Researcher: This site mixes oily and aromatic side chains with charged ones, so a binder has to bury the first kind without stripping water from the second for nothing. The target is a nuclease-related domain-containing protein from Bacillaceae, and the binder is a nanobody.

Target: MIVKERKVPLSILKLRALAHRLPQSHPKIPSIMNELKKREAGFKGESAIDFPLSFLEPKNYFIFHDLRLQDQSRFFQMDTLLVSKKFALIIEVKNIAGSIYFDPHFNQLIRKKEGKETAFPDPIIQVSRQESQLKNWFLKNGFSALPILSLVVISNPQTIIHTSPENRKLHYKVIHRDMLPSNINRIEQSIKNPNIL

Starting nanobody: EVQLAESGGGLVEPGGSLRLSCAASGRISRSTLFGWGRQAPGKQRELVATILSEDFQMYVDSVKGRFTISRDNAKNTVYLQMNSLKPEDTAVYYCNAIRFDADSDPYESWGQGTQVTVSS

A model of the two together, with the target as the first chain:
């Protein structure tokens, strides 16, 4: 069951309004359209998991999109939180194309596309921080018995995922979108047998 | 806006039972989550039970196996069955509702509370 639905970000709505109201010859239109394209691709990427999640039994899983919580004076936001009787699962979606490399030494995500390298913040560090913040929120609100896990989901199926040889278990943390149902089932089965964890 | 009205509190001996009721009204949706919290003297208010569905409830460890949260959707009423009551369960008990909207942070509502006293 979807408890909290996605909303179109205010930044996208503002950029759409600017693009609609300005003449196409305006000197800022190219930068507005580029920023709008970038932000809309990110939002579309986050929505790309909706189909894989639709295979979950609605009575067993509670889904929160764009959930923002406050830990004391600091806010944190999760792209998708999946809650069941047995676990909570944080799902971070990345809509990133090309060949990507997870660097465990410098905690970077490096994309190679058309001969250009671009560094992004490592989403594994992001979800690890979110796990800690959600755990603190759960303890404060009495949900201490619920295990918290996280996945990083790559929404573009053509993206090639690399890491260093010593980081071989990355595929249990970073997955392609279509592997989301099987990975949720794997997590559920591991909780049923706590001695296997 | 969600309005919450609790009833069923009282004085009970250790080992006794009480059933709290919460009549919910106003802006209730399928995405509204209900719960019970309590505030003991000199302590902060804490959630003790949450109901996500008739088949999915969560409890704090201190009340697991003794307290049962349930919901009657036809009456918009939430219940807390409290069994095997202990002196440390003495508190004001509050009905709680959390409303989730796509365009805002979660909106939390609390009732006025009902006193539960467990004394020898």
């Amino acid at each position: 069951m979807i408890v909290k639905e996605r909303k179109v970000p205010l930044s996208i709505l503002k950029l759409r309004a600017l693009a609609h109201r300005l003449p196409q010859s305006h000197p800022k239109i190219p930068s507005i359209m580029n920023e709008l394209k970038k932000r809309e691709a990110g939002f579309k990427g986050e929505s790309a998991i909706d189909f894989p999640l639709s295979f979950l039994e609605p009575k067993n899983y509670f889904i929160f999109h764009d959930l923002r919580l406050q830990d004391q004076s600091r806010f944190f936001q999760m792209d998708t939180l999946l809650v069941s009787k047995k676990f909570a699962l944080i799902i971070e979606v990345k809509n990133i194309a090309g060949s990507i490399y997870f660097d465990p030494h410098f905690n970077q995500l490096i994309r190679k596309k058309e001969g250009k390298e671009t560094a992004f913040p490592d989403p594994i560090i992001q979800v690890s921080r979110q796990e800690s913040q959600l755990k603190n929120w759960f303890l404060k609100n009495g949900f201490s018995a619920l295990p918290i896990l996280s996945l990083v989901v790559i929404s573009n199926p053509q993206t090639i995922i690399h890491t260093s040889p010593e980081n071989r278990k990355l595929h249990y943390k970073v997955i392609h979108r279509d592997m989301l149902p099987s990975n949720i089932n794997r997590i559920e089965q591991s909780i049923k047998n706590p001695n296997i964890l | 806006e969600v309005q919450l009205a609790e009833s069923g509190g009282g004085l009970v001996e250790p080992g006794g039972s009480l059933r709290l009721s919460c009549a919910a009204s106003g802006r209730i949706s399928r995405s509204t989550l209900f719960g019970w919290g309590r505030q003991a003297p000199g302590k902060q208010r804490e959630l003790v039970a949450t109901i996500l569905s008739e088949d999915f409830q969560m409890y704090v460890d201190s009340v697991k196996g003794r307290f049962t949260i349930s919901r009657d959707n036809a009456k918009n009423t939430v219940y807390l069955q409290m069994n095997s009551l202990k002196p440390e369960d003495t508190a004001v008990y509050y009905c709680n509702a959390i409303r989730f909207d796509a365009d805002s942070d979660p909106y939390e509502s609390w009732g006025q509370g009902t006193q539960v006293t467990v004394s020898s």

Modeller: Every structure and effect on binding here is a computed judgement, not a measurement. Numbering runs sequentially along each chain, without an antibody scheme. Each variant edits the template, meaning the best design so far, and is compared with it.

Researcher: Take F to I at position 56, in CDR2. The phenylalanine rests against target F62, V83, S84 and K85. True or false: this variant binds less tightly than the template.

Modeller: True, it is predicted to bind less tightly. No reliable pose emerges. Isoleucine is still hydrophobic, but it is shorter and branched, so it probably cannot cover the surface that a flat ring does.

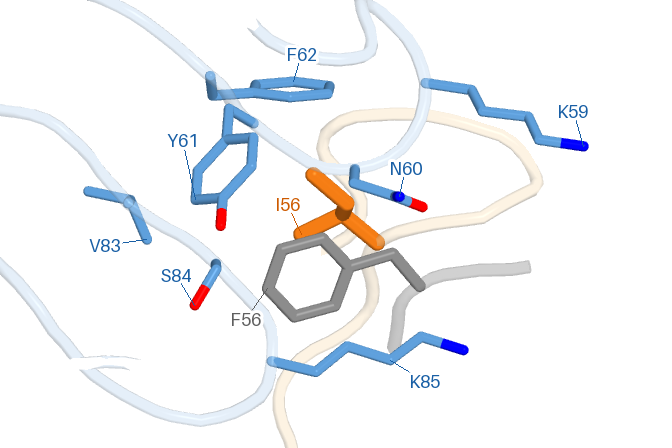
F to I at position 56 near target F62, V83, S84 and K85, with the old side chain gray, the new one orange and target residues blue. These views use one predicted model apiece and draw its polar contacts as dashes; the text counts only contacts that most of the models share.

Researcher: Next are D to Q at position 55 and F to M at position 100. D55 makes a backbone hydrogen bond to target K85, while F100, in CDR3, lies against target V3, K4 and F64. Quick question: does the binder bind better?

Modeller: No, predicted binding is far worse, and the binder's placement is uncertain. Losing a ring from a largely oily patch could explain it, but so could losing a negative charge near a lysine.

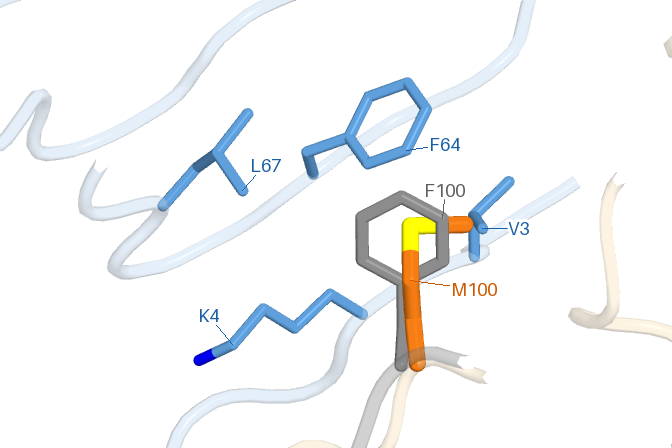
F to M at position 100, laid onto the template's pose, with target V3, K4, F64 and L67.

Researcher: Consider L to W at position 52 with F to W at position 100. L52 touches target F62, and F100 touches target V3, K4 and F64. Does this undermine what the template does well?

Modeller: Yes, in the prediction it does, and no dependable arrangement appears. Either tryptophan may be too bulky for its place.

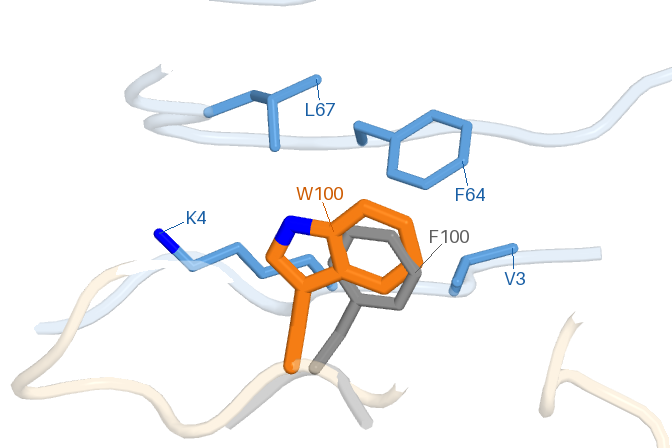
F to W at position 100 beside target V3, K4, F64 and L67.

Researcher: Now F to Y at position 56 and S to G at position 104. F56 sits on target F62 and V83 through K85, and S104 only grazes target K4. Does stronger binding result?

Modeller: No, modelled binding weakens sharply, leaving no trustworthy pose. Tyrosine adds a hydroxyl that needs a partner, and glycine may loosen CDR3. This pair cannot separate those effects.

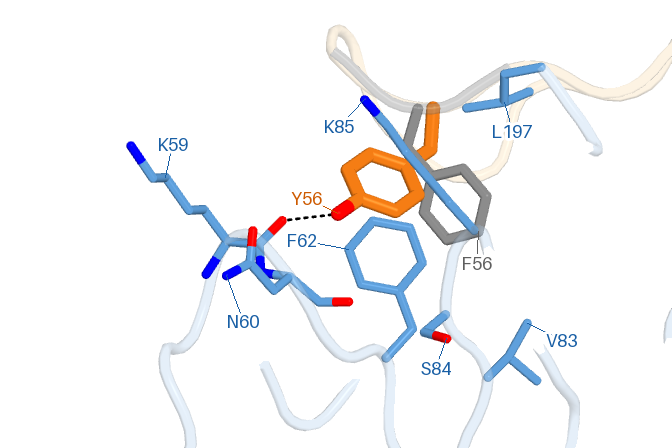
F to Y at position 56 among target residues including F62, V83, S84 and K85.

Researcher: What about S to M at position 31, in CDR1, with F to Y at position 100? Both old residues touch target V3, and F100 also meets target K4 and F64. Does this variant enhance binding?

Modeller: No, it greatly reduces predicted binding, and the complex is left unresolved. Both edits add bulk near target V3, so crowding is plausible, as is a poorly accommodated hydroxyl.

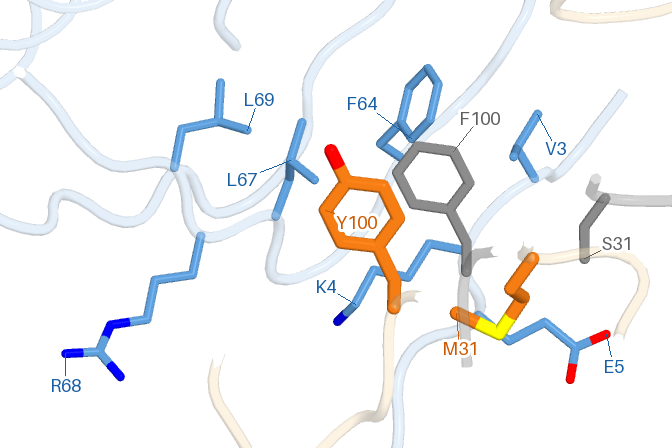
F to Y at position 100 and S to M at position 31, with target residues including V3, K4 and F64.

Researcher: Then F to L at position 100 and D to L at position 103. F100 covers target V3, K4 and F64, while D103 brushes target K7. Will the binder engage more strongly?

Modeller: No, it is expected to engage less strongly, with no convincing pose. Leucine may fill the ring's space poorly at 100, or be too oily for the surroundings at 103.

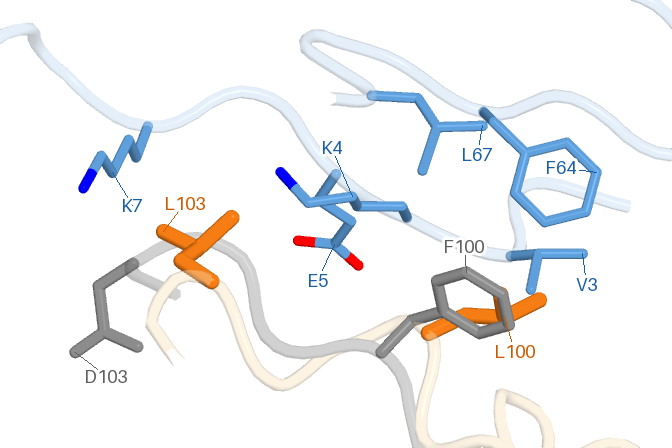
F to L at position 100 and D to L at position 103, laid onto the template's pose, with target residues including V3, K7 and F64.

Researcher: Take P to A at position 106, where the proline lightly touches target L67 and R68. True or false: this variant binds less tightly.

Modeller: True, computed binding falls, and the pose cannot be pinned down. Such light contact hardly explains that. Proline restricts the backbone, so it may be holding CDR3 in shape.

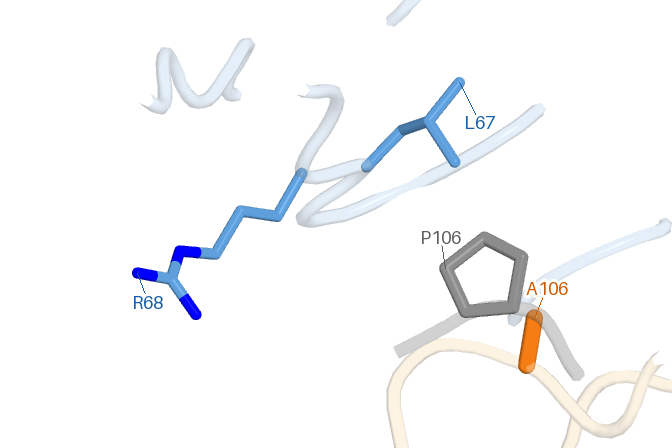
P to A at position 106 beside target L67 and R68.

Researcher: Here is F to Y at position 56 alone, replacing the ring on target F62, V83, S84 and K85. Does that make the binder bind better?

Modeller: No, it is predicted to bind worse, without a settled pose. The hydroxyl may lack room or a partner. The drop is smaller than with glycine at 104 as well, which suggests that edit added a cost.

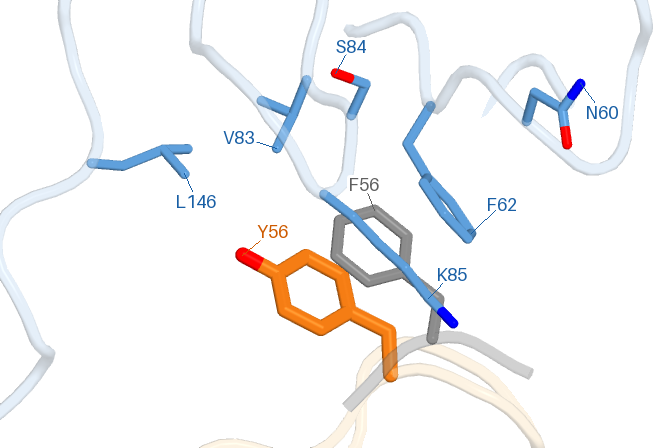
F to Y at position 56, with target residues including F62, V83, K85 and L146.

Researcher: Now P to S at position 106, again at the fringe of target L67 and R68. Does it undermine the template?

Modeller: Yes, modelled binding declines and the binder finds no clear seat. Small polar and small nonpolar replacements both fall short, which points to proline's ring and rigidity.

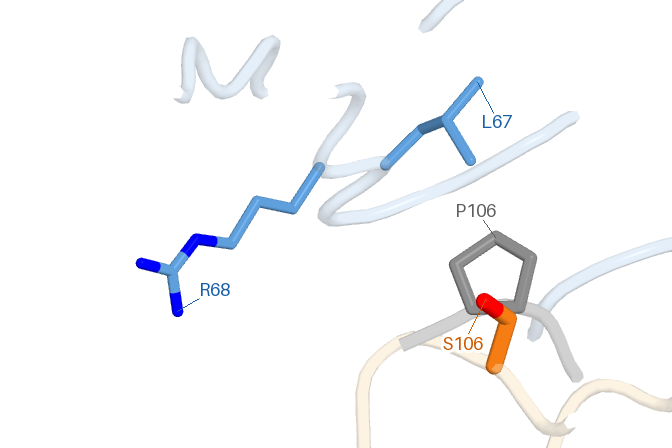
P to S at position 106 next to target L67 and R68.

Researcher: Consider D to Q at position 103. The aspartate makes only glancing contact with target K7. Does this bring about stronger binding?

Modeller: Yes, stronger binding is predicted, and this variant becomes the template. Q103 now lies against target K7. The aspartate had no salt bridge to give up, and the longer, neutral glutamine probably reaches the lysine better while staying polar.

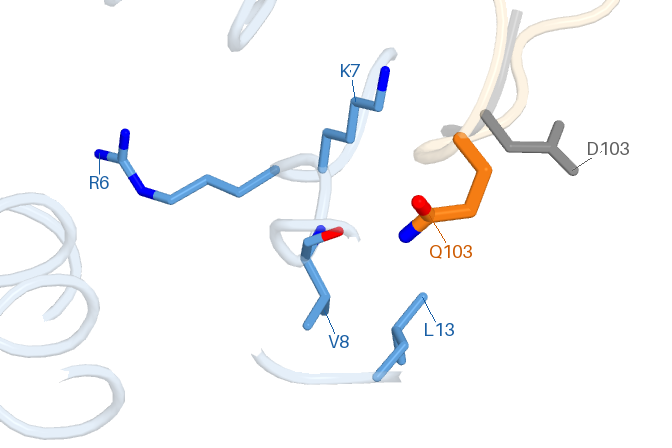
D to Q at position 103 near target R6, K7, V8 and L13.

Researcher: Next are F to M at position 56 and Y to M at position 59. F56 contacts target F62 and V83 through K85, while Y59 skims target G142 and F143. Does this variant enhance binding?

Modeller: No, computed binding drops a long way, and no credible pose remains. Flexible methionine may be a poor substitute for the flat ring at 56, though the edit at 59 could contribute.

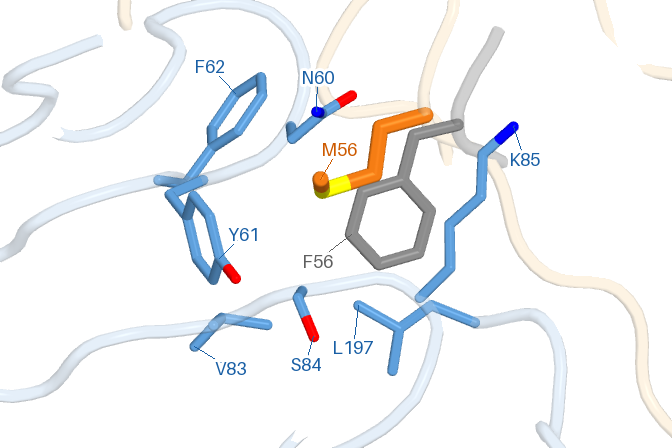
F to M at position 56, with target residues including F62, V83, S84 and K85.

Researcher: What about S to G at position 31 and E to Q at position 108? S31 rests on target V3, and E108 has no lasting target contact. Will the binder engage more strongly?

Modeller: Yes, more strongly by prediction, so both edits enter the template. The pose shifts: G31 only grazes target V3, and Q108 brushes target N141. Binder L47, in the framework, settles against N141 too, while binder L33 leaves target F64. Removing a side chain or a charge may permit a better overall fit, but neither edit can take sole credit.

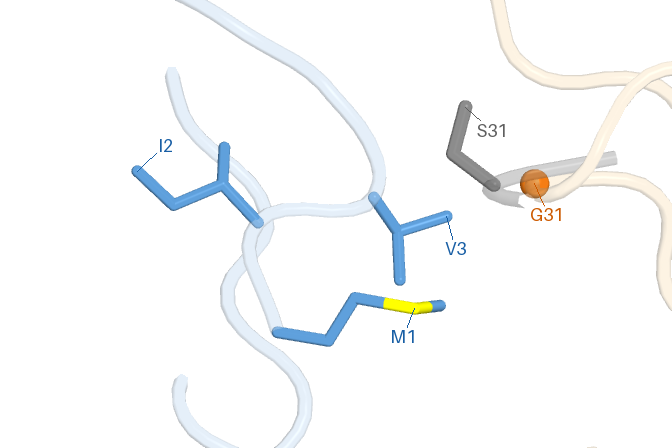
S to G at position 31 beside target M1, I2 and V3.

Researcher: Take F to Q at position 100 and P to N at position 106. F100 now sits against target V3, F64 and L67, and P106 against target L67 and L69. True or false: this variant binds less tightly.

Modeller: True, it is predicted to bind far less tightly, with no well-defined pose. Polar amides likely suit this oily patch badly, and the loop also loses its proline.

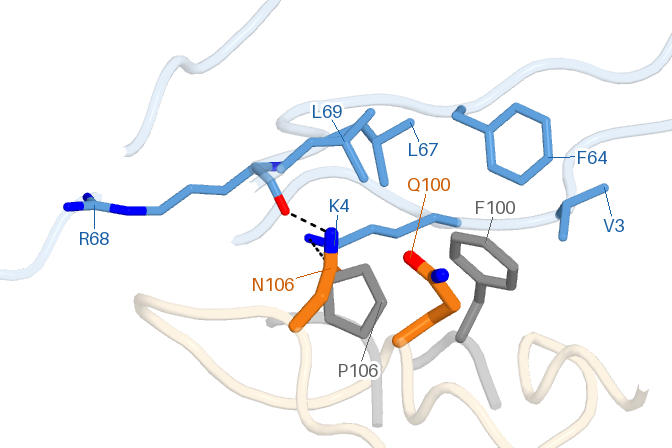
F to Q at position 100 and P to N at position 106, with target residues including V3, F64, L67 and L69.

Researcher: Now G to N at position 31 and Y to K at position 59. G31 is just in reach of target V3, and Y59 makes no consistent contact. Does the binder bind better?

Modeller: No, modelled binding is worse. N31 presses on target V3 and hydrogen bonds to its backbone, while K59 stays unengaged. Binder L33 gains target F143 and binder L47 gains target G142, but binder F100 loses V3. Asparagine may displace a more valuable contact, though the lysine could also be responsible.

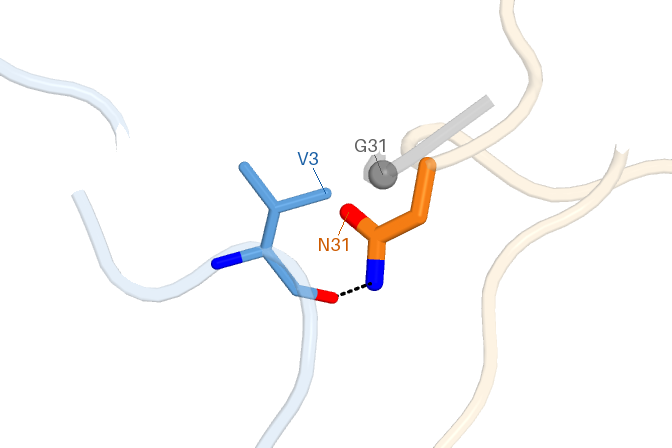
G to N at position 31 beside target V3.

Researcher: Consider D to E at position 101 and D to P at position 105. D101 grazes target K4, while D105 lies against target R68 and forms a salt bridge with it. Do these undermine the template?

Modeller: Yes, predicted binding suffers. E101 still only grazes target K4, and P105 meets target F75 instead of R68. Binder P106 loses target L67, while binder L33, L47 and S53 gain target F64, F143 and F62, respectively. Those gains apparently fail to compensate, and the lost salt bridge is a likely cost, though it is not isolated.

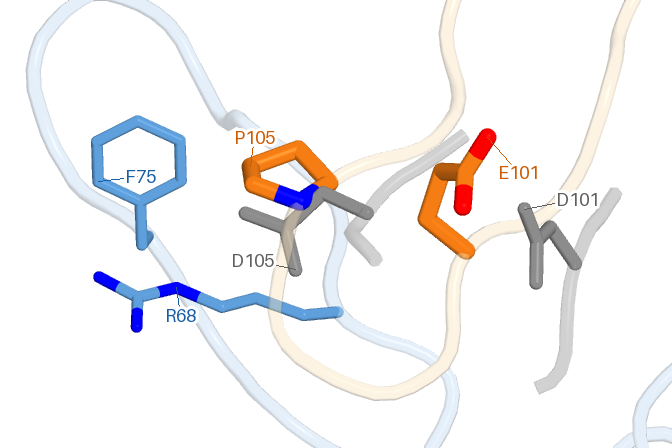
D to P at position 105 and D to E at position 101, with target R68 and F75.

Researcher: Then S to G at position 53 and D to Y at position 55. S53 lightly touches target F62, and D55 has its backbone hydrogen bond to target K85. Does stronger binding result?

Modeller: Yes, computed binding strengthens, and both edits are kept. G53 still skims target F62, and Y55 retains the backbone bond, which evidently needs no acidic side chain. Binder L33 gains target F143 as binder T50 loses it. Glycine may let CDR2 relax, but the contacts do not clearly explain the gain.

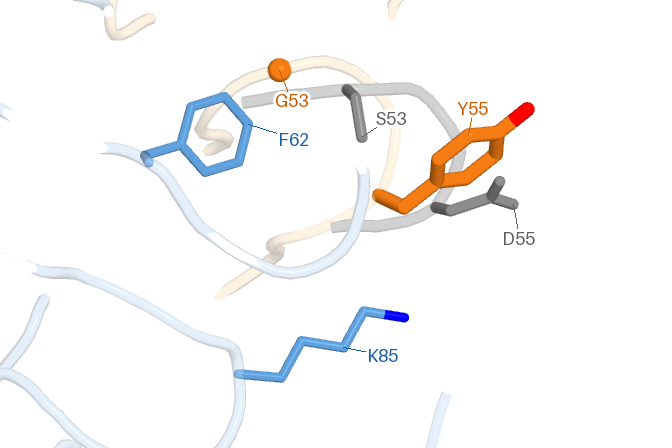
D to Y at position 55 and S to G at position 53, with target F62 and K85.

Researcher: Which design is best overall?

Modeller: That variant, carrying G31, G53, Y55, Q103 and Q108. Its predicted binding is far better than the starting design's, although confidence in the interface is only moderate.

Final nanobody: EVQLAESGGGLVEPGGSLRLSCAASGRISRGTLFGWGRQAPGKQRELVATILGEYFQMYVDSVKGRFTISRDNAKNTVYLQMNSLKPEDTAVYYCNAIRFDAQSDPYQSWGQGTQVTVSS

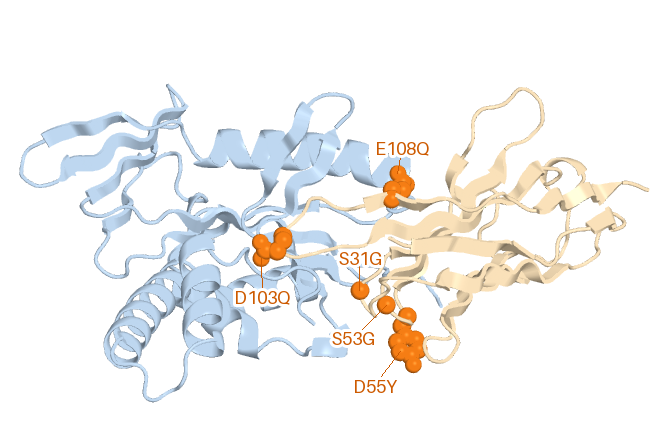
The final complex, with the target pale blue, the binder pale orange and side chains that differ from the start as orange spheres.

Researcher: So what does this target want from a binder?

Modeller: The predictions favor hydrophobic packing with a few polar links. The clearest preference is phenylalanine at binder position 56, against target F62 and V83 through K85. Binder F100 on target V3, F64 and L67 also looks important, though it was only ever replaced alongside another edit. Proline is favored at 106, against target L67 and L69, beside an aspartate at 105 that pairs with target R68.

Binder L52 adds packing on target F62 and F64, binder L33 and M58 on target F143, and binder I98 on target W137. Backbone hydrogen bonds link binder Y55 to target K85, and binder D101 and A102 to target K4.

The predicted gains come at the margins: neutral glutamine at 103, glycine at 31 together with glutamine at 108, and glycine at 53 together with tyrosine at 55. The predictions argue against replacing either phenylalanine, even with another aromatic, removing the proline, or trading the salt bridge for more packing.